# Nanobody substitutions against a BON domain-containing protein

Target, a BON domain-containing protein: MGNLKEFVLLFRLPQEDNQLTNERAAKINQQWKKFIALIASQVKLVNVSRLSFEGTIIKSDLSVVHKTVLENGFFVSGNLTMKSETIENVILVAKKCPILLVGGTVEVRQTIPLN

Starting nanobody (numbered sequentially, not by an antibody scheme): AVQLQASGGGFVQPGGSLRLSCAASGFTVRYYAVGWFRQAPGKEREFVSAIGGLFRILYYADSVKGRFTISRDNSKNTVYLQMNSLRAEDTATYYCARAEAPDFFFGSPDFPYLVWGQGTQVTVSS

Folding the sequences together gives this model.
């Protein structure tokens, strides 16, 4: 069990209004459940979270803006933390993420433990 | 303050049409599922239609499919219900409501709607 590392998969969705049919949405939701179950069945899942599309930004001058950060038309919609020996294995898992089917993205980052 | 304001109800003959409006304030309507529900006197509140979140997923109760059309105007932060071919059994108080969990798969009639507007009366009678 040596050399397990921890990785965050950061999920982003496009801000643009893209329509899905009920049928396609149901299929993607089923794939999402399978994706989470696959990671969990391998005892590698640490945590998964969905985030509100509403958000709040506190700026350095302590002012408060009620919005989310938008980068190149994308905003963070959730995250998943998992363990793996290598980033290459995490990338293979991330390529199966259903968020890619709706124009979303997955950013893979290794966490750095605090002692 | 999160608020929903339903309007556009009235008296109409069978076969007629009405358009209901649900104006939202305090939140961005396109990030949430917004649904229409109705309640006739002595009956339970029932689902009519919903438009779901970022991906505009459309839901209709079987009793209204083909007759009612839900839509959304993001610039006015408003959801509409166009009701055509109205029948006596459509007589009810109509409410709009917001689901609390914004996600690209919400809007299902089984998901909790926790923020409610005041109702608007629709009466279909000869």
């Amino acid at each position: 069990m040596g050399n397990l590392k921890e990785f965050v998969l950061l999920f982003r969705l496009p801000q643009e209004d893209n329509q899905l049919t009920n049928e396609r949405a149901a299929k993607i939701n089923q794939q999402w459940k399978k994706f989470i179950a696959l990671i969990a069945s391998q005892v590698k899942l640490v945590n998964v979270s969905r985030l509100s599309f509403e958000g709040t930004i506190i700026k350095s001058d302590l002012s408060v803006v009620h919005k989310t950060v938008l980068e190149n038309g994308f905003f963070v919609s959730g995250n998943l933390t998992m363990k793996s020996e290598t980033i290459e294995n995490v990338i293979l898992v991330a390529k199966k993420c259903p968020i890619l089917l709706v124009g979303g993205t997955v950013e893979v980052r290794q966490t750095i433990p605090l002692n | 303050a999160v608020q929903l304001q339903a309007s556009g109800g009235g008296f109409v003959q069978p076969g007629g049409s009405l358009r209901l409006s649900c104006a939202a304030s305090g939140f961005t309507v396109r990030y949430y599922a917004v649904g229409w529900f109705r309640q006739a006197p002595g009956k339970e509140r029932e689902f009519v239609s919903a438009i779901g979140g970022l991906f505009r997923i459309l839901y209709y109760a079987d009793s209204v499919k083909g007759r009612f059309t839900i839509s959304r105007d993001n610039s006015k932060n408003t959801v509409y219900l166009q009701m055509n071919s109205l029948r006596a059994e459509d007589t009810a108080t109509y409410y709009c409501a917001r689901a609390e969990a914004p996600d690209f798969f919400f809007g299902s009639p089984d998901f909790p709607y926790l923020v409610w507007g005041q109702g608007t009366q629709v009466t279909v009678s000869s």

All structures and outcomes here are computed predictions, and no binding has been measured.

## Trial 1: L54I + F106Y

The binder's L54, in CDR2, rests against target F75, while F106 in CDR3 has no consistent partner. The prediction is essentially unchanged, so the starting design stays. I54 meets target L13 and F53, Y106 grazes target N29 and R50, and binder L58 loses its backbone hydrogen bond to target N22. Position 54 seems to trade one hydrophobic contact for a comparable one.

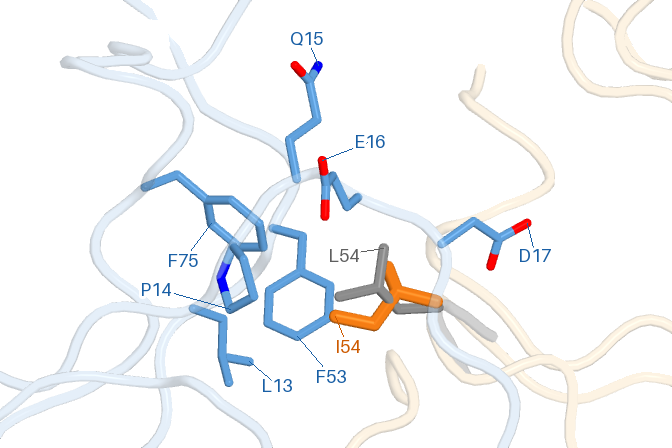
Binder L54I, with the old side chain gray, the new one orange, and target residues including L13, F53 and F75 blue. Here and below, any dashes link polar atoms that lie close in one sampled model; the text counts only contacts that most of the models share.

## Trial 2: F55P + I57V

In CDR2, F55 touches target L13, N18, L20 and V102 and shares a backbone hydrogen bond with L20. Binder I57 lies against target N22 and A25. A predicted gain makes this the best design so far.

P55 still touches target L20 and V102, and V57 keeps both partners. Binder R56 now pairs its backbone with target N18 and L20, and binder L58 reaches target Q19. Proline may stiffen the loop in a shape suited to this pairing, though its effect cannot be separated from valine's.

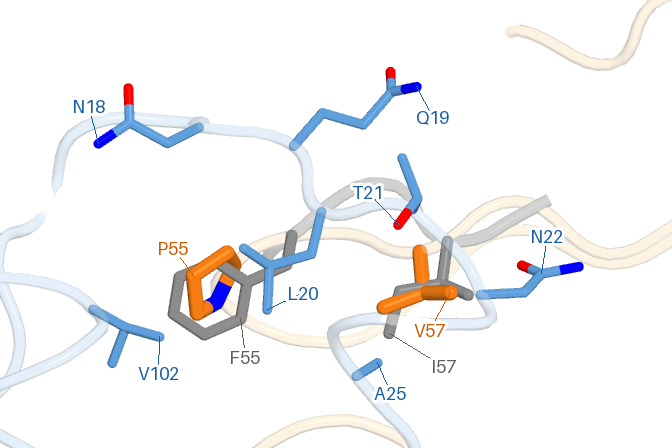
Binder F55P + I57V beside target N18, L20, N22, A25 and V102.

## Trial 3: L54I + G107D

Binder L54 now sits against target F53 and F75, and G107 in CDR3 only brushes target N29. With no clear predicted change, neither substitution is kept. I54 adds target L13, while D107 finds no steady partner. Binder F104 exchanges target K33 for L13, and binder P102 loses a backbone hydrogen bond to target R50, so the changes may cancel.

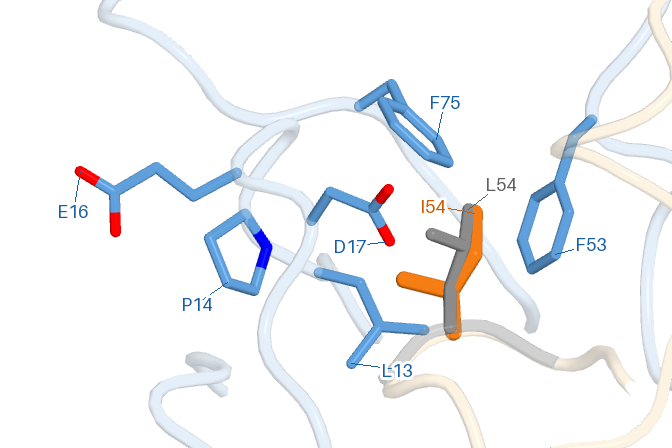
Binder L54I near target L13, F53 and F75.

## Trial 4: Y32K + Y59Q

Y32 in CDR1 touches and hydrogen-bonds to target E54, and Y59 in CDR2 leans on target N22. The result is a large predicted loss, and the pair is dropped. The binder cannot be placed reliably, so its new contacts are unknown. Lysine could in principle pair with glutamate, but the shape of one or both aromatic rings may matter more.

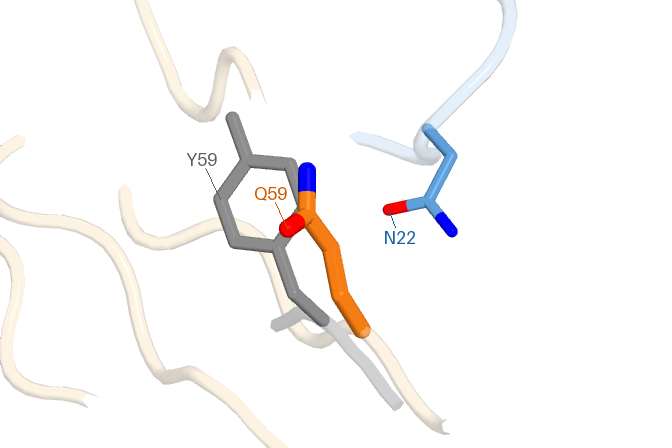
Binder Y59Q next to target N22.

## Trial 5: L54T + L58Y

Binder L54 contacts target F53 and F75. L58, also in CDR2, touches target Q19 and hydrogen-bonds through its backbone to target N22. The pair brings a predicted loss and is set aside.

Y58 keeps the same contacts, but T54 only skims target L13, P14 and F53. Binder P102 and F104 lose target R50 and K33, respectively. In this loop setting, threonine may give up hydrophobic packing without earning hydrogen bonds in return.

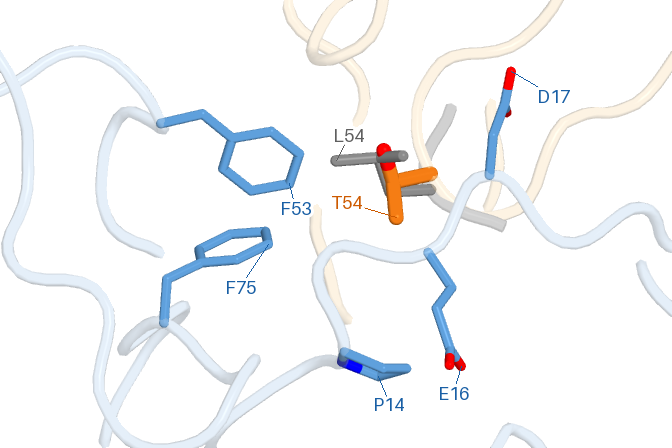
Binder L54T with target P14, E16, D17, F53 and F75.

## Trial 6: R56Y + F105M

Besides its backbone pairing, R56 in CDR2 forms a salt bridge with target D17 and hydrogen bonds to target Q19 and the D17 backbone. F105 in CDR3 rests on target W32. Both substitutions are carried forward on a predicted gain.

Y56 lies along target D17, N18 and Q19 with the backbone pairing intact, and M105 still meets target W32. Binder R30 gains a hydrogen bond to target Q15, while some packing elsewhere lapses. A flat ring may suit this target loop better than a flexible, charged chain, though methionine could also contribute.

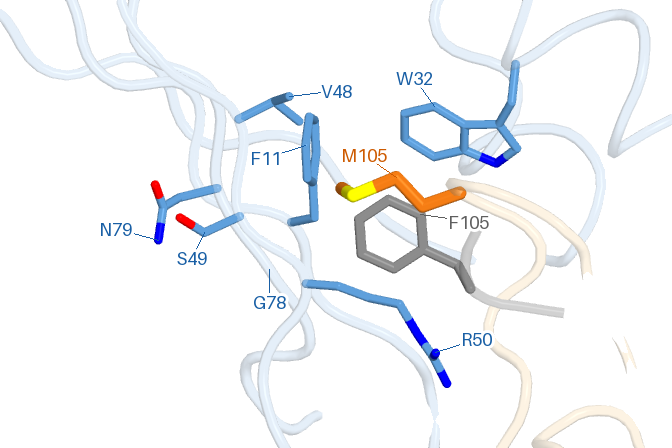
Binder F105M near target F11, W32 and R50.

## Trial 7: F27D + L54I

F27 in CDR1 makes only glancing contact with target E54, while binder L54 rests on target F53 and F75. A large predicted loss rules the pair out.

The binder shifts: D27 grazes target S52 and E54, I54 moves to target L13, and binder Y31 and Y32 lose interactions with target E54. Since L54I is tolerated in earlier pairs, F27D is the likelier cause, perhaps because the ring supports CDR1 from within.

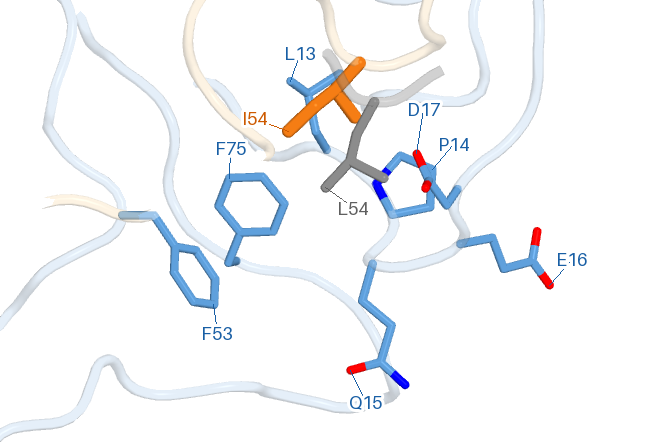
Binder L54I among target L13, Q15, F53 and F75.

## Trial 8: P55I + M105F

Binder P55 touches target N18, L20 and V102, and binder M105 touches target W32. The predicted loss is large, and the best design so far stands. No reliable binding arrangement emerges, so contacts cannot explain the result. Losing proline's constraint on CDR2 is one possibility.

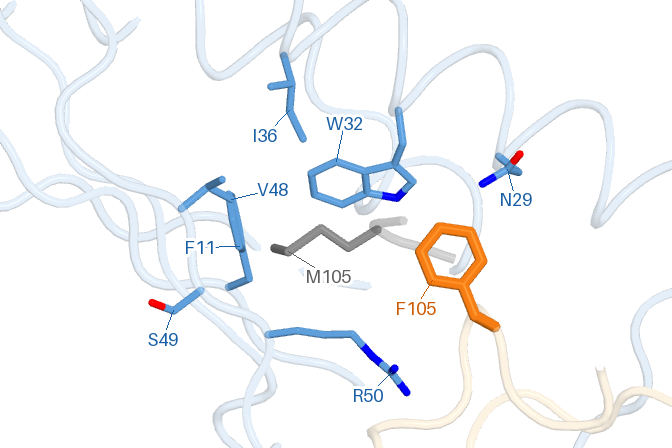
Binder M105F, laid onto the earlier design's pose, near target N29, W32 and I36.

## Trial 9: Y56Q + V57I

Binder Y56 runs along target D17 to Q19, and its neighbor V57 meets target N22. This variant is discarded after a large predicted loss. Its placement is too uncertain to assign contacts. Removing the ring may weaken the fit to the target loop, but the bulkier residue at 57 could share the blame.

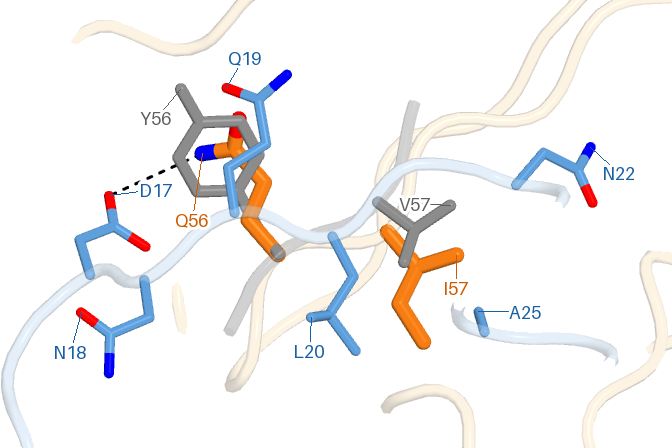
Binder Y56Q + V57I beside target D17, N18, Q19 and N22.

## Trial 10: Y31V + V57I

Y31 in CDR1 hydrogen-bonds to target Q15 and nestles among target F53, E54, T68 and F75. Binder V57 touches target N22. Together the substitutions cause a large predicted loss and are not kept.

V31 retains only target F53, and binder T28 loses a hydrogen bond to target E54. I57 gains target L20 and A25, which suggests that the main cost is valine's inability to cover the surface that tyrosine spans.

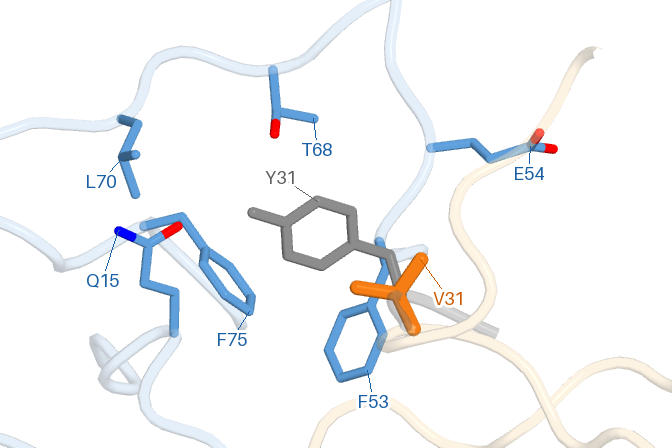
Binder Y31V with target Q15, F53, E54, T68 and F75.

## Trial 11: G53A + L54T

In CDR2, G53 has no consistent target contact, and L54 lies against target F53 and F75. The outcome is a predicted gain, and this becomes the best design so far.

Binder A53 now touches target F53. T54 hydrogen-bonds to target D17 and the E16 backbone while keeping contact with F75, and binder R30 also reaches D17. Some packing by binder P55 and L58 is lost. L54T is also part of the predicted loss in trial 5, so context appears to matter: alanine may take over the aromatic contact and let threonine face polar partners.

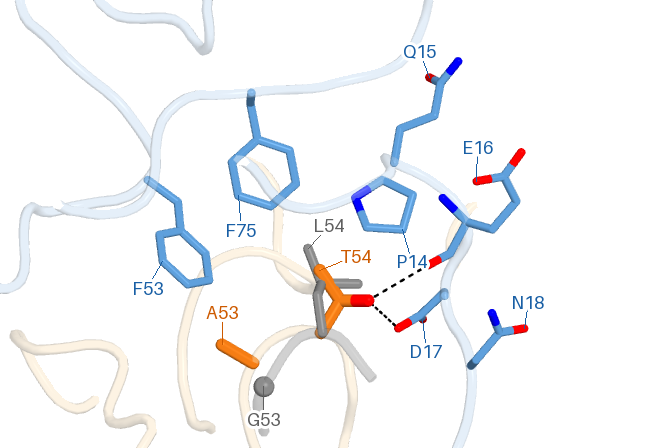
Binder G53A + L54T near target E16, D17, F53 and F75.

## Trial 12: D103S + M105F

In CDR3, D103 now only brushes target R50, and M105 makes a backbone hydrogen bond to target N29. The prediction stays about level, so neither substitution is adopted. S103 remains at the edge of target R50, and F105 rests on target N29 and W32. The charge at 103 seems dispensable here, and 105 appears to accept either hydrophobic side chain.

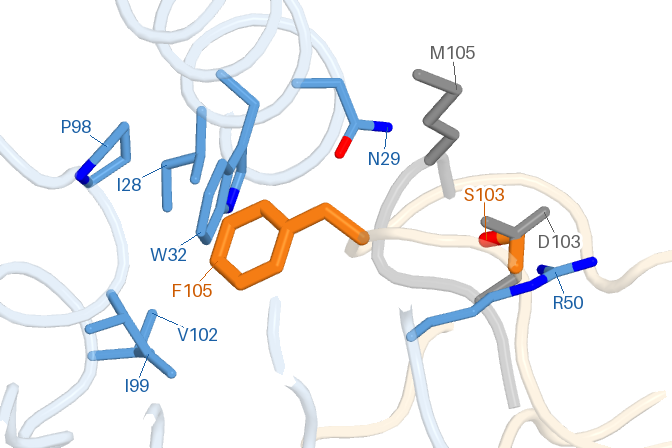
Binder D103S + M105F near target N29, W32 and R50.

## Trial 13: Y56T + P102Q

Binder Y56 lines target D17 to Q19, and P102 in CDR3 sits on target S52 and F53. A large predicted loss follows, and both original residues stay.

T56 hydrogen-bonds to target D17 but loses the backbone pairing with N18. Q102 merely grazes target R50, L51 and F53, and binder Y31 loses target T68 and F75. The new polar bonds apparently cannot offset looser packing across the loops.

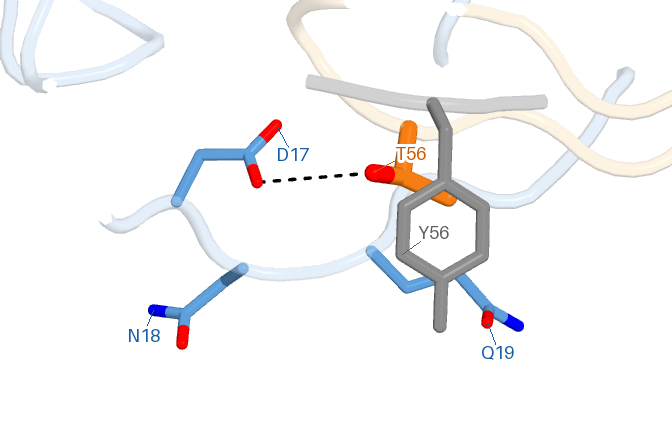
Binder Y56T beside target D17, N18 and Q19.

## Trial 14: T54I + Y56R

Binder T54 hydrogen-bonds to target E16 and D17, next to the stretch that binder Y56 covers. Replacing them gives a large predicted loss, and the variant is dropped.

I54 touches target F53 and F75 but has no hydroxyl for those bonds. R56 restores the salt bridge to target D17, while binder Y31 loses target T68 and F75. Charge pairing seems a poor replacement for the hydroxyl and ring together.

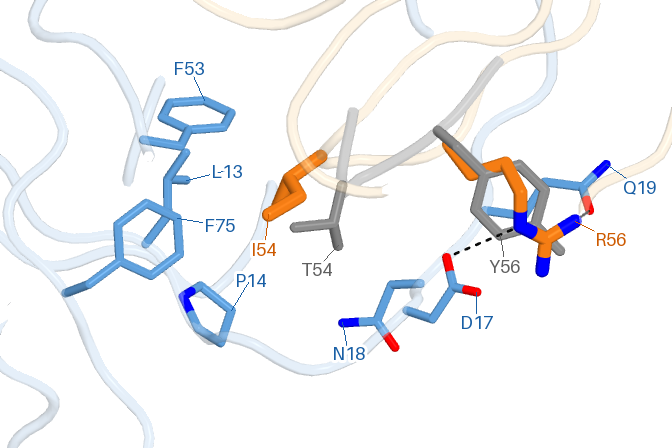
Binder T54I + Y56R with target D17, Q19, F53 and F75.

## Trial 15: F27Y + F106M

Binder F27 lightly touches target E54. Binder F106 now rests on target L20 and A25, with a backbone hydrogen bond to target N29. The pair shows a predicted loss and is left behind. Y27 stays peripheral, whereas M106 has no steady contact, so the lost aromatic packing at 106 is the likelier explanation.

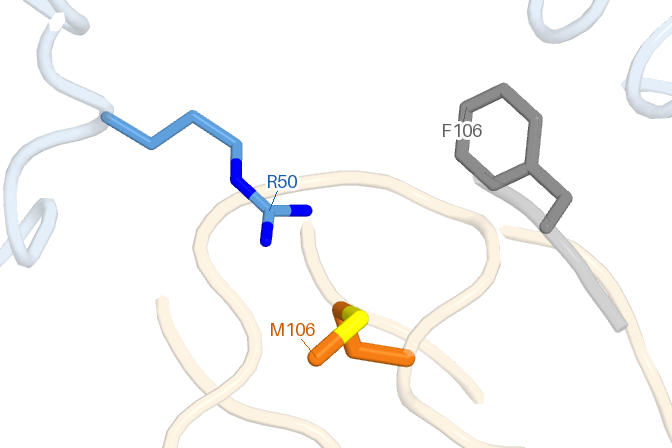
Binder F106M near target R50, with the old binder laid onto the new pose.

## Trial 16: Y56R + M105F

Binder Y56 covers target D17 to Q19, and the backbone of binder M105 bonds to target N29. Restoring the starting residues produces a large predicted loss, so the best design so far is retained.

R56 forms its salt bridge with target D17, and F105 meets target N29 and W32, but binder T54 loses its hydrogen bonds to target E16 and D17. Because M105F is tolerated in trial 12, suspicion falls on arginine, which may compete with T54 for target D17.

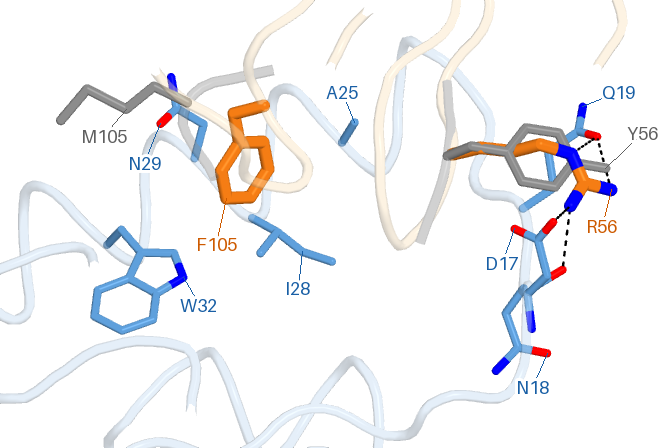
Binder Y56R + M105F near target D17, Q19, N29 and W32.

## What the target wants from a binder

The overall best design carries G53A + L54T + F55P + R56Y + I57V + F105M, a large predicted gain over the start, and its interface is modelled with confidence.

Final sequence: AVQLQASGGGFVQPGGSLRLSCAASGFTVRYYAVGWFRQAPGKEREFVSAIGATPYVLYYADSVKGRFTISRDNSKNTVYLQMNSLRAEDTATYYCARAEAPDFMFGSPDFPYLVWGQGTQVTVSS

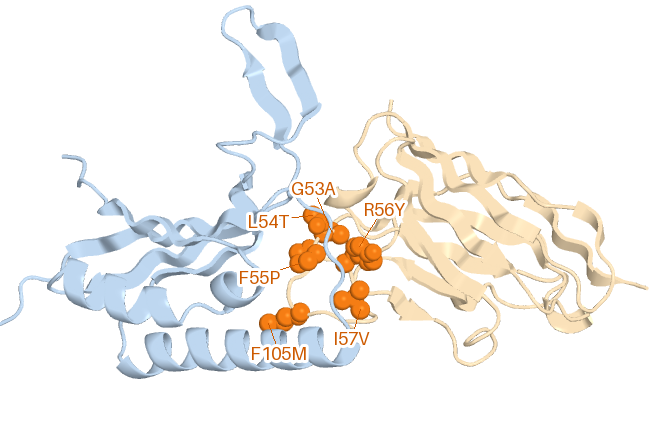
The final complex, with the target pale blue, the binder pale orange, and side chains that differ from the start as orange spheres.

The predictions favor a CDR2 that follows the target loop from E16 to L20 and pairs with its backbone. On the binder, this means a small alanine at 53, a hydrogen-bonding threonine at 54, proline at 55, tyrosine at 56 and a compact valine at 57. These substitutions enter in pairs, so they are best read as a set.

They also favor keeping binder Y31 and Y32 around target F53 and E54. In CDR3, they favor P102 against target S52 and F53, and F106 against target L20 and A25. Binder positions 103 and 105 look more permissive.

The changes to avoid, by these predictions, are replacing the interface tyrosines or prolines, putting a charge at binder position 27, and returning arginine to 56 alongside T54, even though it offers a salt bridge.